Minibinder design against a Burkholderiales DUF1631 family protein

This site poses a mixed chemical problem: a greasy, leucine-rich helical surface lies beside a strand edge with exposed backbone, and charged side chains border both. The target was a DUF1631 family protein from Burkholderiales, possibly a single domain of it, and the starting design was a 63-residue minibinder.

Target sequence: MKIHQLSVSYLAEQDRILVRINTSASEEMRVWLTRRLLLGLWPLLSKLLTKHLLKLEAAGTSLEAADDGLKKMLADFRKEEFLRQADFDTPYQESQATLPLGDEPLLVTDVDASPLPNGRLRLSFNERPPDTDKPRSFQMEMEPKLMQGLMHLLEQALERSQWREPFGAPVAVDDGTPTDDDQTVPRKPRYLN

Starting design: SWEAFMEAFEERFREAFGSDDDDGWDKVDSFRFELLPNGIFRFRFYDENGNLIGEFEMEAYPQ

Predicted complex (target, then binder):
Amino acid sequence: MKIHQLSVSYLAEQDRILVRINTSASEEMRVWLTRRLLLGLWPLLSKLLTKHLLKLEAAGTSLEAADDGLKKMLADFRKEEFLRQADFDTPYQESQATLPLGDEPLLVTDVDASPLPNGRLRLSFNERPPDTDKPRSFQMEMEPKLMQGLMHLLEQALERSQWREPFGAPVAVDDGTPTDDDQTVPRKPRYLN
Amino acid sequence: SWEAFMEAFEERFREAFGSDDDDGWDKVDSFRFELLPNGIFRFRFYDENGNLIGEFEMEAYPQ
Repeated sequence: MKIHQLSVSYLAEQDRILVRINTSASEEMRVWLTRRLLLGLWPLLSKLLTKHLLKLEAAGTSLEAADDGLKKMLADFRKEEFLRQADFDTPYQESQATLPLGDEPLLVTDVDASPLPNGRLRLSFNERPPDTDKPRSFQMEMEPKLMQGLMHLLEQALERSQWREPFGAPVAVDDGTPTDDDQTVPRKPRYLN
Repeated sequence: SWEAFMEAFEERFREAFGSDDDDGWDKVDSFRFELLPNGIFRFRFYDENGNLIGEFEMEAYPQ
């Protein structure tokens, strides 16, 4: 399978993130990421990508001697360089596609991730229903740049979802300035602890 | 909260793999992440030879 484009959308009606992956063979794979699944998965994907990028930079050189501050700085630099060069402006192609996973997007419950000897990353999305329904899975192999793109799109969707925000709380801003809040209008909370 | 979850994850990970001088990710080649039906996250970590080198569970985030 050769991946052509990715699309990541937060769908507020479902409170889920939809990932669509099309191929050069006019196929489209669709997966649902739920709040619990993605929030638990996020640190793992972030650390794996960071480690993989650093390993590729240090081909034949050990980064074990570098402290964690230096490693983080190098990883952050690589992420910023990628964002400068990536194409986020080409629209997702809404082609006439076959749906190898069928009409229903795969509801992700398990994720496997590993680096490959060729420098690509393998990511497997698995659906393991709690009853006797058949499990489904979808596996893709990605160049590091594509994985960085996926992580960026997921981060934007997470921001739109507000899944990482406390319920009913506004996003904190730097308050060191003498700005007059025009009257702190509290958001209407749905729930208080 | 998200921050509390992240702190708990890092502590469990460091207990399994890390030391004061490093976080232990250098030993990890691949992972398997599961959201179990009972609302538990299960994390399994493997080395470059495919051996399971660590495993732990945590309560999944509410909702």

All structures and effects on binding described here came from computational prediction, not laboratory measurement. A script chose the mutations, and each round was built on and compared with the best design so far.

Round 1 combined W2→Y and F33→L. In the binder's first helix, W2 had rested on target L39, W42 and R164; in its first strand, F33 had covered target L37, G40, L41 and L44. The predicted hold on the target tightened, and both mutations were kept. Y2 hydrogen-bonded to the target's L39 backbone, while L33 gave up target L37 but preserved the backbone pairing with V111. Either the new bond or an easier fit for leucine could have helped.

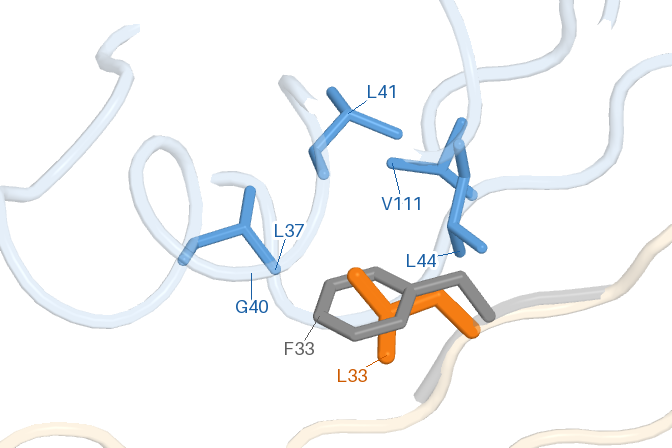
F33→L beside target L37, G40, L41, L44 and V111, with the old side chain gray, the new one orange and target residues blue. In every panel, a dashed line is a polar contact in that particular model; the description keeps to bonds found in a majority of the models.

Round 2 tried Y2→P and L33→H, replacing the tyrosine bonded to target L39 and the leucine against target G40, L41 and L44. Predicted affinity was sharply lowered, and the pair was dropped. P2 only grazed target R164, and H33 bonded to the target's L37 backbone but left L44. Losing the tyrosine and burying a polar ring were both plausible costs.

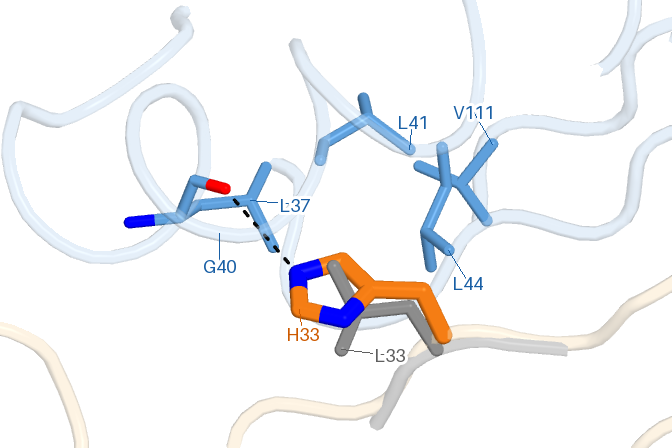
L33→H with target L37, G40, L41, L44 and V111.

Round 3 made M6→L and F41→L. Binder M6 had lain against target P43, and F41, in the second strand, against target L37 and G40. This form was predicted to grip more tightly and became the best design so far. L6 stayed on target P43, the binder's L41 made little contact, and its L35 and P62 reached target R36. Removing the ring may have let those residues settle closer.

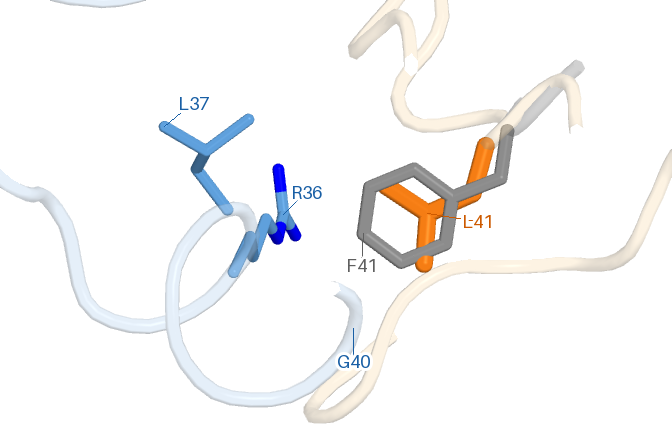
F41→L with target R36, L37 and G40.

Round 4 paired F5→W, at a helix residue lying over target G40, with E59→P, at a third-strand residue without steady contact. The computed verdict was neutral, so neither was kept. W5 still covered target G40 and P59 stayed clear, suggesting that the larger ring found nothing more to hold.

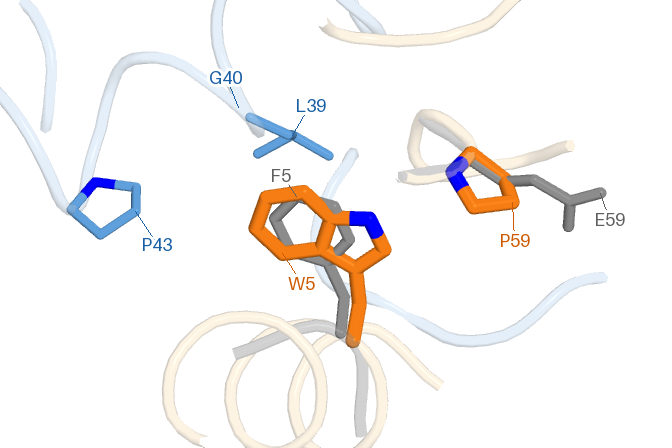
F5→W and E59→P, with target L39, G40 and P43.

Round 5 introduced D29→F and P37→W. Binder D29 had touched target P115, while the loop residue P37 had no lasting partner. The mutant looked like a wash in the prediction and was set aside. F29 met the same proline and W37 found no partner, so the added aromatic surface probably went largely unused.

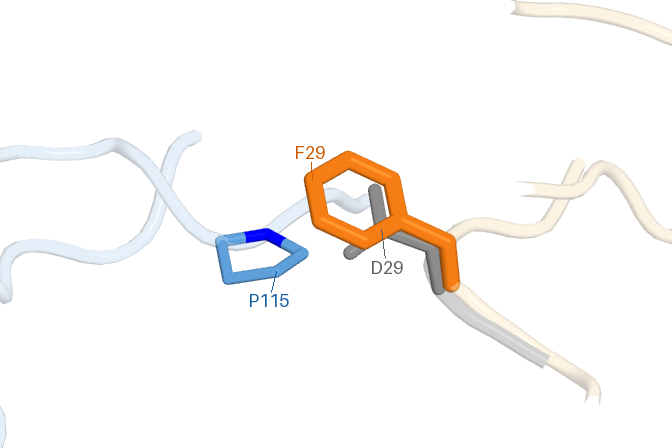
D29→F beside target P115.

Round 6 brought L6→R, E10→R and F45→Y. These binder residues had, respectively, touched target P43, formed a salt bridge with K47 and touched L44. Predicted affinity held steady, and the mutations were not retained. R6 and Y45 kept their partners. R10 lost the bridge, but binder D22 paired with target K47 instead, perhaps compensating.

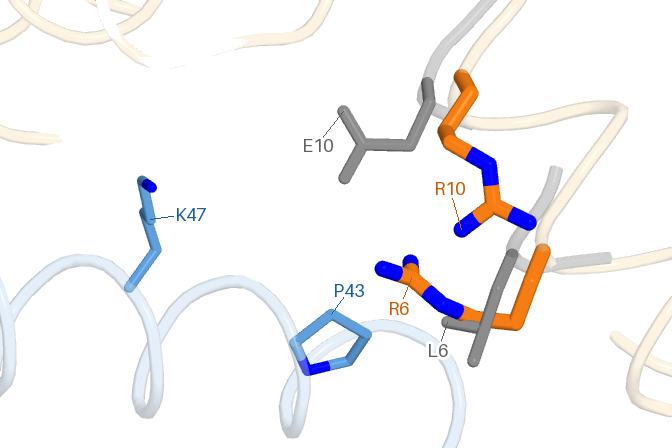
L6→R and E10→R with target P43 and K47.

Round 7 tested Y2→D and E34→H. Binder Y2 had engaged target L39 and R164, and E34 had sat near the like-charged target D110. The modelled hold loosened, and both were discarded. D2 formed a salt bridge with target R164, and H34 a hydrogen bond with D110. These apparently did not repay the loss of the tyrosine ring and its backbone bond.

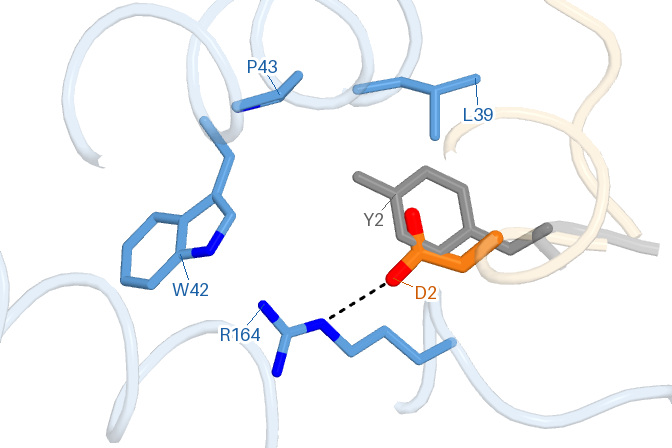
Y2→D with target L39, W42, P43 and R164.

Round 8 combined L33→K, at the leucine facing target G40, L41 and L44, with P37→I in a binder loop clear of the target. Predicted affinity was lowered, so neither carried forward. K33 bonded to the backbone of target L37 and L39 but abandoned G40 and L44, while I37 brushed target R128. A charge in this greasy patch was the likelier cost.

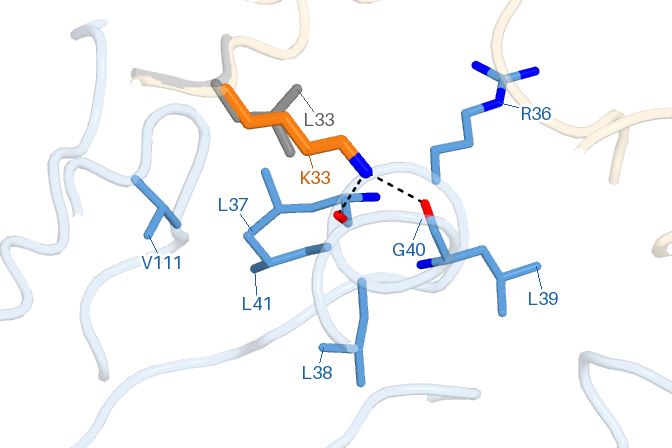
L33→K with target L37, L39, G40, L41 and V111.

Round 9 made L33→F and L41→K. Binder L33 had sat against the target helix, and binder L41 had only skimmed target R36 and G40. This form was predicted to grip less tightly and was dropped. F33 regained target L37 and K41 touched G40, but binder A60 and P62 lost target R36. Crowding by the ring, or lysine near that arginine, may have dislodged the tail.

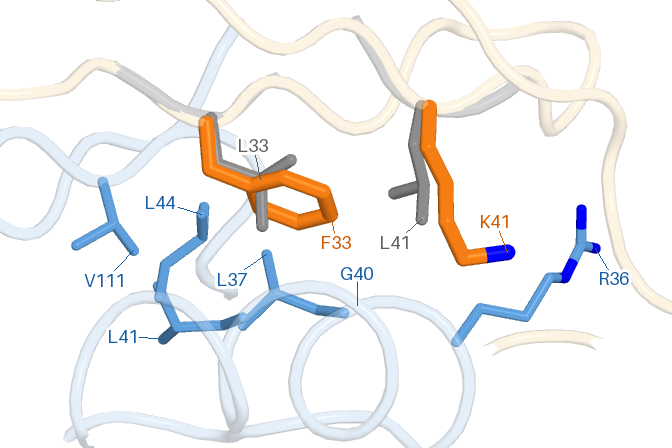
L33→F and L41→K with target R36, L37, G40, L41 and L44.

Round 10 paired L33→V with E34→L, neighbors in the binder strand that had faced the target helix and target D110, respectively. The computed verdict was no change, and neither was adopted. V33 kept target L41 and the V111 backbone pairing, and L34 touched D110 without repelling it. A smaller aliphatic side chain seemed tolerable at 33, though the lost repulsion could have masked a cost.

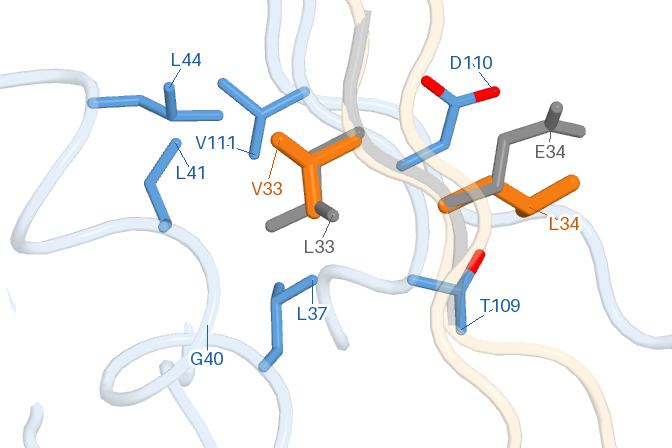
L33→V and E34→L with target L41, L44, D110 and V111.

Round 11 introduced E10→S, S30→A and F43→N. Binder E10 had bridged to target K47, S30 had touched S114, and F43 had leaned on L44. The mutant looked like an improvement in the prediction, and all three were carried forward. S10 had no steady partner, A30 stayed on target S114, N43 hardly reached L44, and binder F31 regained target L45. Better seating of F31 was possible, but the contacts did not clearly explain the gain.

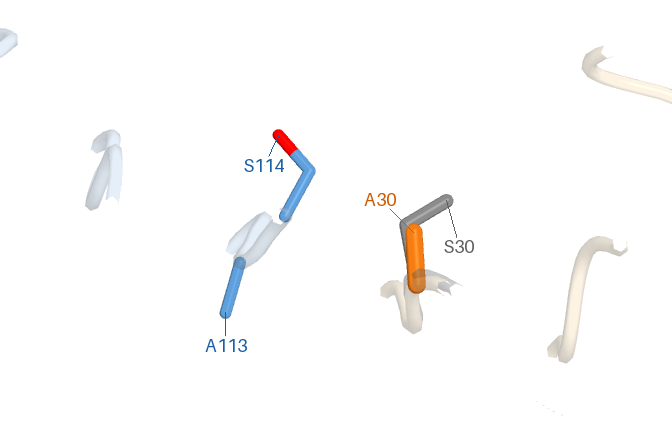
S30→A with target A113 and S114.

Round 12 brought R32→E and Q63→M. Binder R32 had formed salt bridges with target D110 and D112 while lying near R128, and the terminal Q63 had grazed target R36. Predicted affinity stayed level, and the pair was not kept. E32 now faced like charges, and M63 remained marginal. The bridges apparently contributed little overall, perhaps because they were exposed to water.

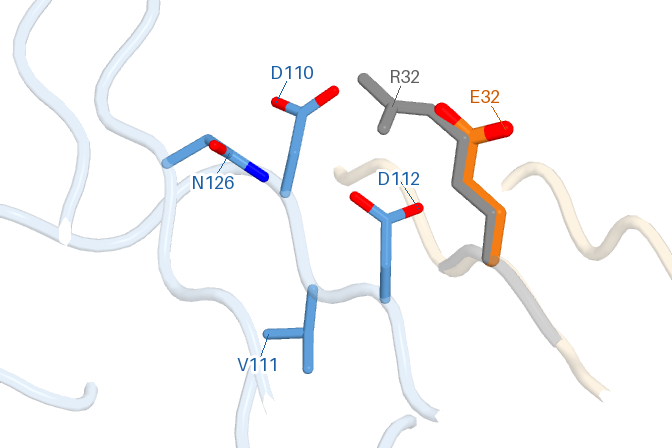
R32→E with target D110, V111, D112 and N126.

Round 13 tested F31→H and L35→F in the binder's first strand. F31 had nestled among target L41, L44, L45, L48 and A113, and L35 against target R36 and L37. The predicted hold weakened, and both were discarded. Backbone pairing survived, but H31 lost target L41, L45 and L48, and F35 traded L37 for T109. Poorer filling of the leucine pocket was the likely cause, although it was not isolated.

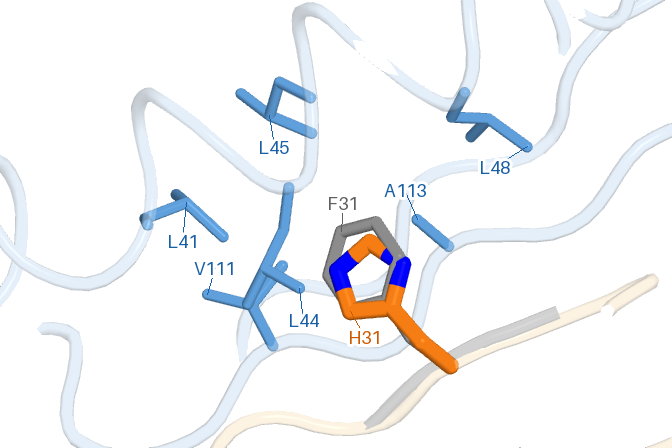
F31→H with target L41, L44, L45, L48 and A113.

Round 14 combined Y2→I and R32→K, replacing the binder's links to the target's L39 backbone and to D110 and D112. Predicted affinity was reduced, and the pair was dropped. I2 touched target L39 and R164 without the hydrogen bond, and K32 formed no salt bridge. Since round 12 had tolerated losing those bridges, suspicion fell on position 2.

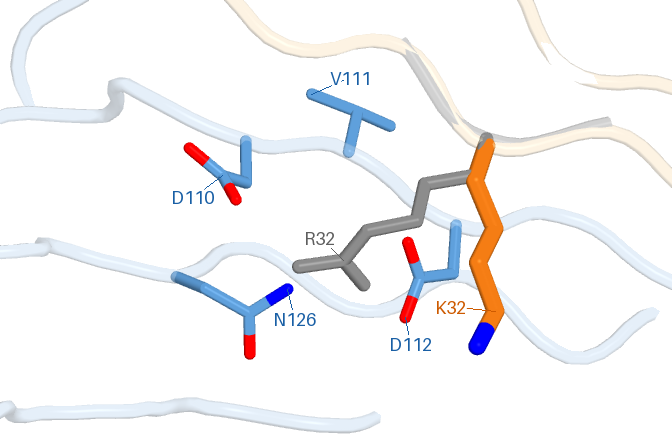
R32→K with target D110, V111, D112 and N126.

Round 15 made E34→Y and P62→E. Binder E34 had adjoined target D110, and P62 had touched target R35 and bonded through its backbone to R36. This form was predicted to grip about as tightly and was not adopted. Y34 lay against target D110 and E62 formed a salt bridge with R36, perhaps an even exchange for the proline's contacts.

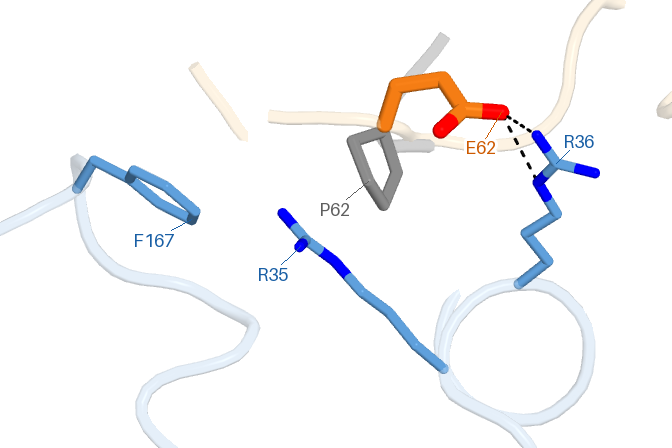
P62→E with target R35, R36 and F167.

Round 16 introduced Y2→L, R32→E and L35→I. Binder Y2 had held target L39 and R164, R32 the target's D110 and D112, and L35 its R36 and L37. The computed verdict was a loss, so none was kept. L2 made a backbone bond with target R164 but lost the bond to L39, E32 lost the bridges, and I35 added target T109. With R32→E tolerated earlier, the missing tyrosine or the branched isoleucine seemed more responsible.

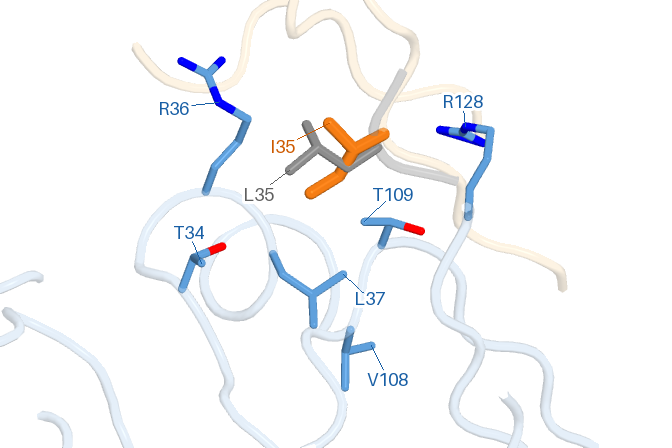
L35→I with target R36, L37, T109 and R128.

Round 17 brought L6→T, W25→D and L33→Y. Binder L6 had touched target P43, W25 in the second helix had covered L44 and K47, and L33 had faced G40, L41 and L44. The mutant looked like a large step backward in the prediction and was discarded. T6 lost contact, D25 only brushed target K47 and K51, and Y33 bonded to the backbone of target L37 and L41. Stripping hydrophobic cover while burying a hydroxyl probably compounded the damage.

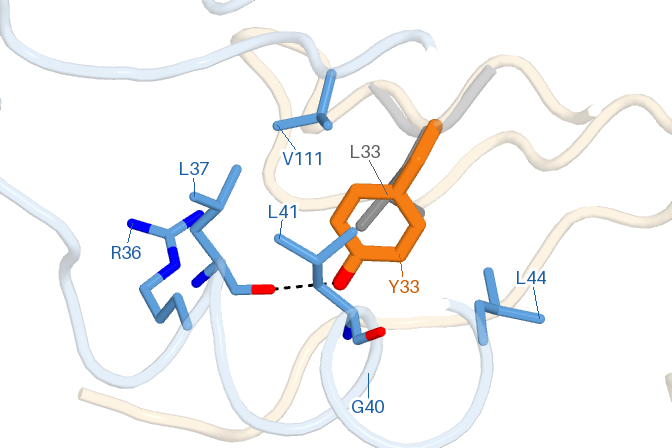
L33→Y with target L37, G40, L41, L44 and V111.

Round 18 tested E34→D, N43→D and F45→L. Binder E34 had sat by target D110, N43 had skimmed target L44, and F45 had pressed against that leucine. Predicted affinity fell, and none was retained. D34 still faced a like charge, while the binder's D43 and L45 scarcely reached target L44. Losing the ring and placing a charge near that leucine could each have contributed.

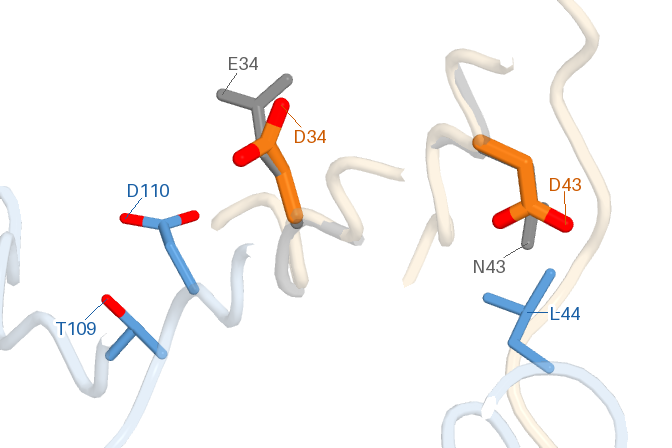
E34→D and N43→D with target L44, T109 and D110.

The best design overall came from round 11 and carried W2→Y, M6→L, E10→S, S30→A, F33→L, F41→L and F43→N. It was predicted to bind far better than the start, with a confidently modelled interface.

Final design: SYEAFLEAFSERFREAFGSDDDDGWDKVDAFRLELLPNGILRNRFYDENGNLIGEFEMEAYPQ

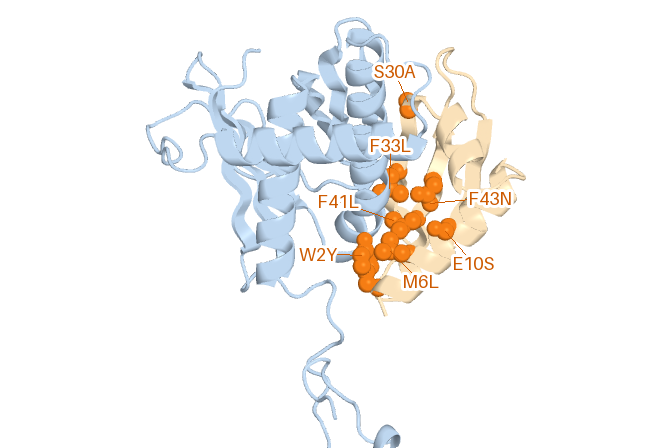
The final complex, with the target pale blue, the binder pale orange and side chains that differ from the start as orange spheres.

For this target, the predictions favored a binder strand whose positions 31, 33 and 35 paired with the backbone of target A113, V111 and T109 while turning hydrophobic side chains toward the helix. They favored phenylalanine at 31 for the leucine pocket, a modest aliphatic residue at 33 and leucine at 35. Elsewhere on the binder, they favored tyrosine at 2 for the target's L39 backbone, and W25 and F45 over target L44, though less bulk was accepted at 41 and 43. Because mutations always came in groups, these preferences remain inferences.

The predictions argued against polar or charged side chains at binder positions 31 and 33, replacing Y2, and removing the large rings at 25 and 45. Binder positions 10, 29, 32, 34 and 62 appeared permissive, and new salt bridges at the rim brought no predicted gain in the combinations tried.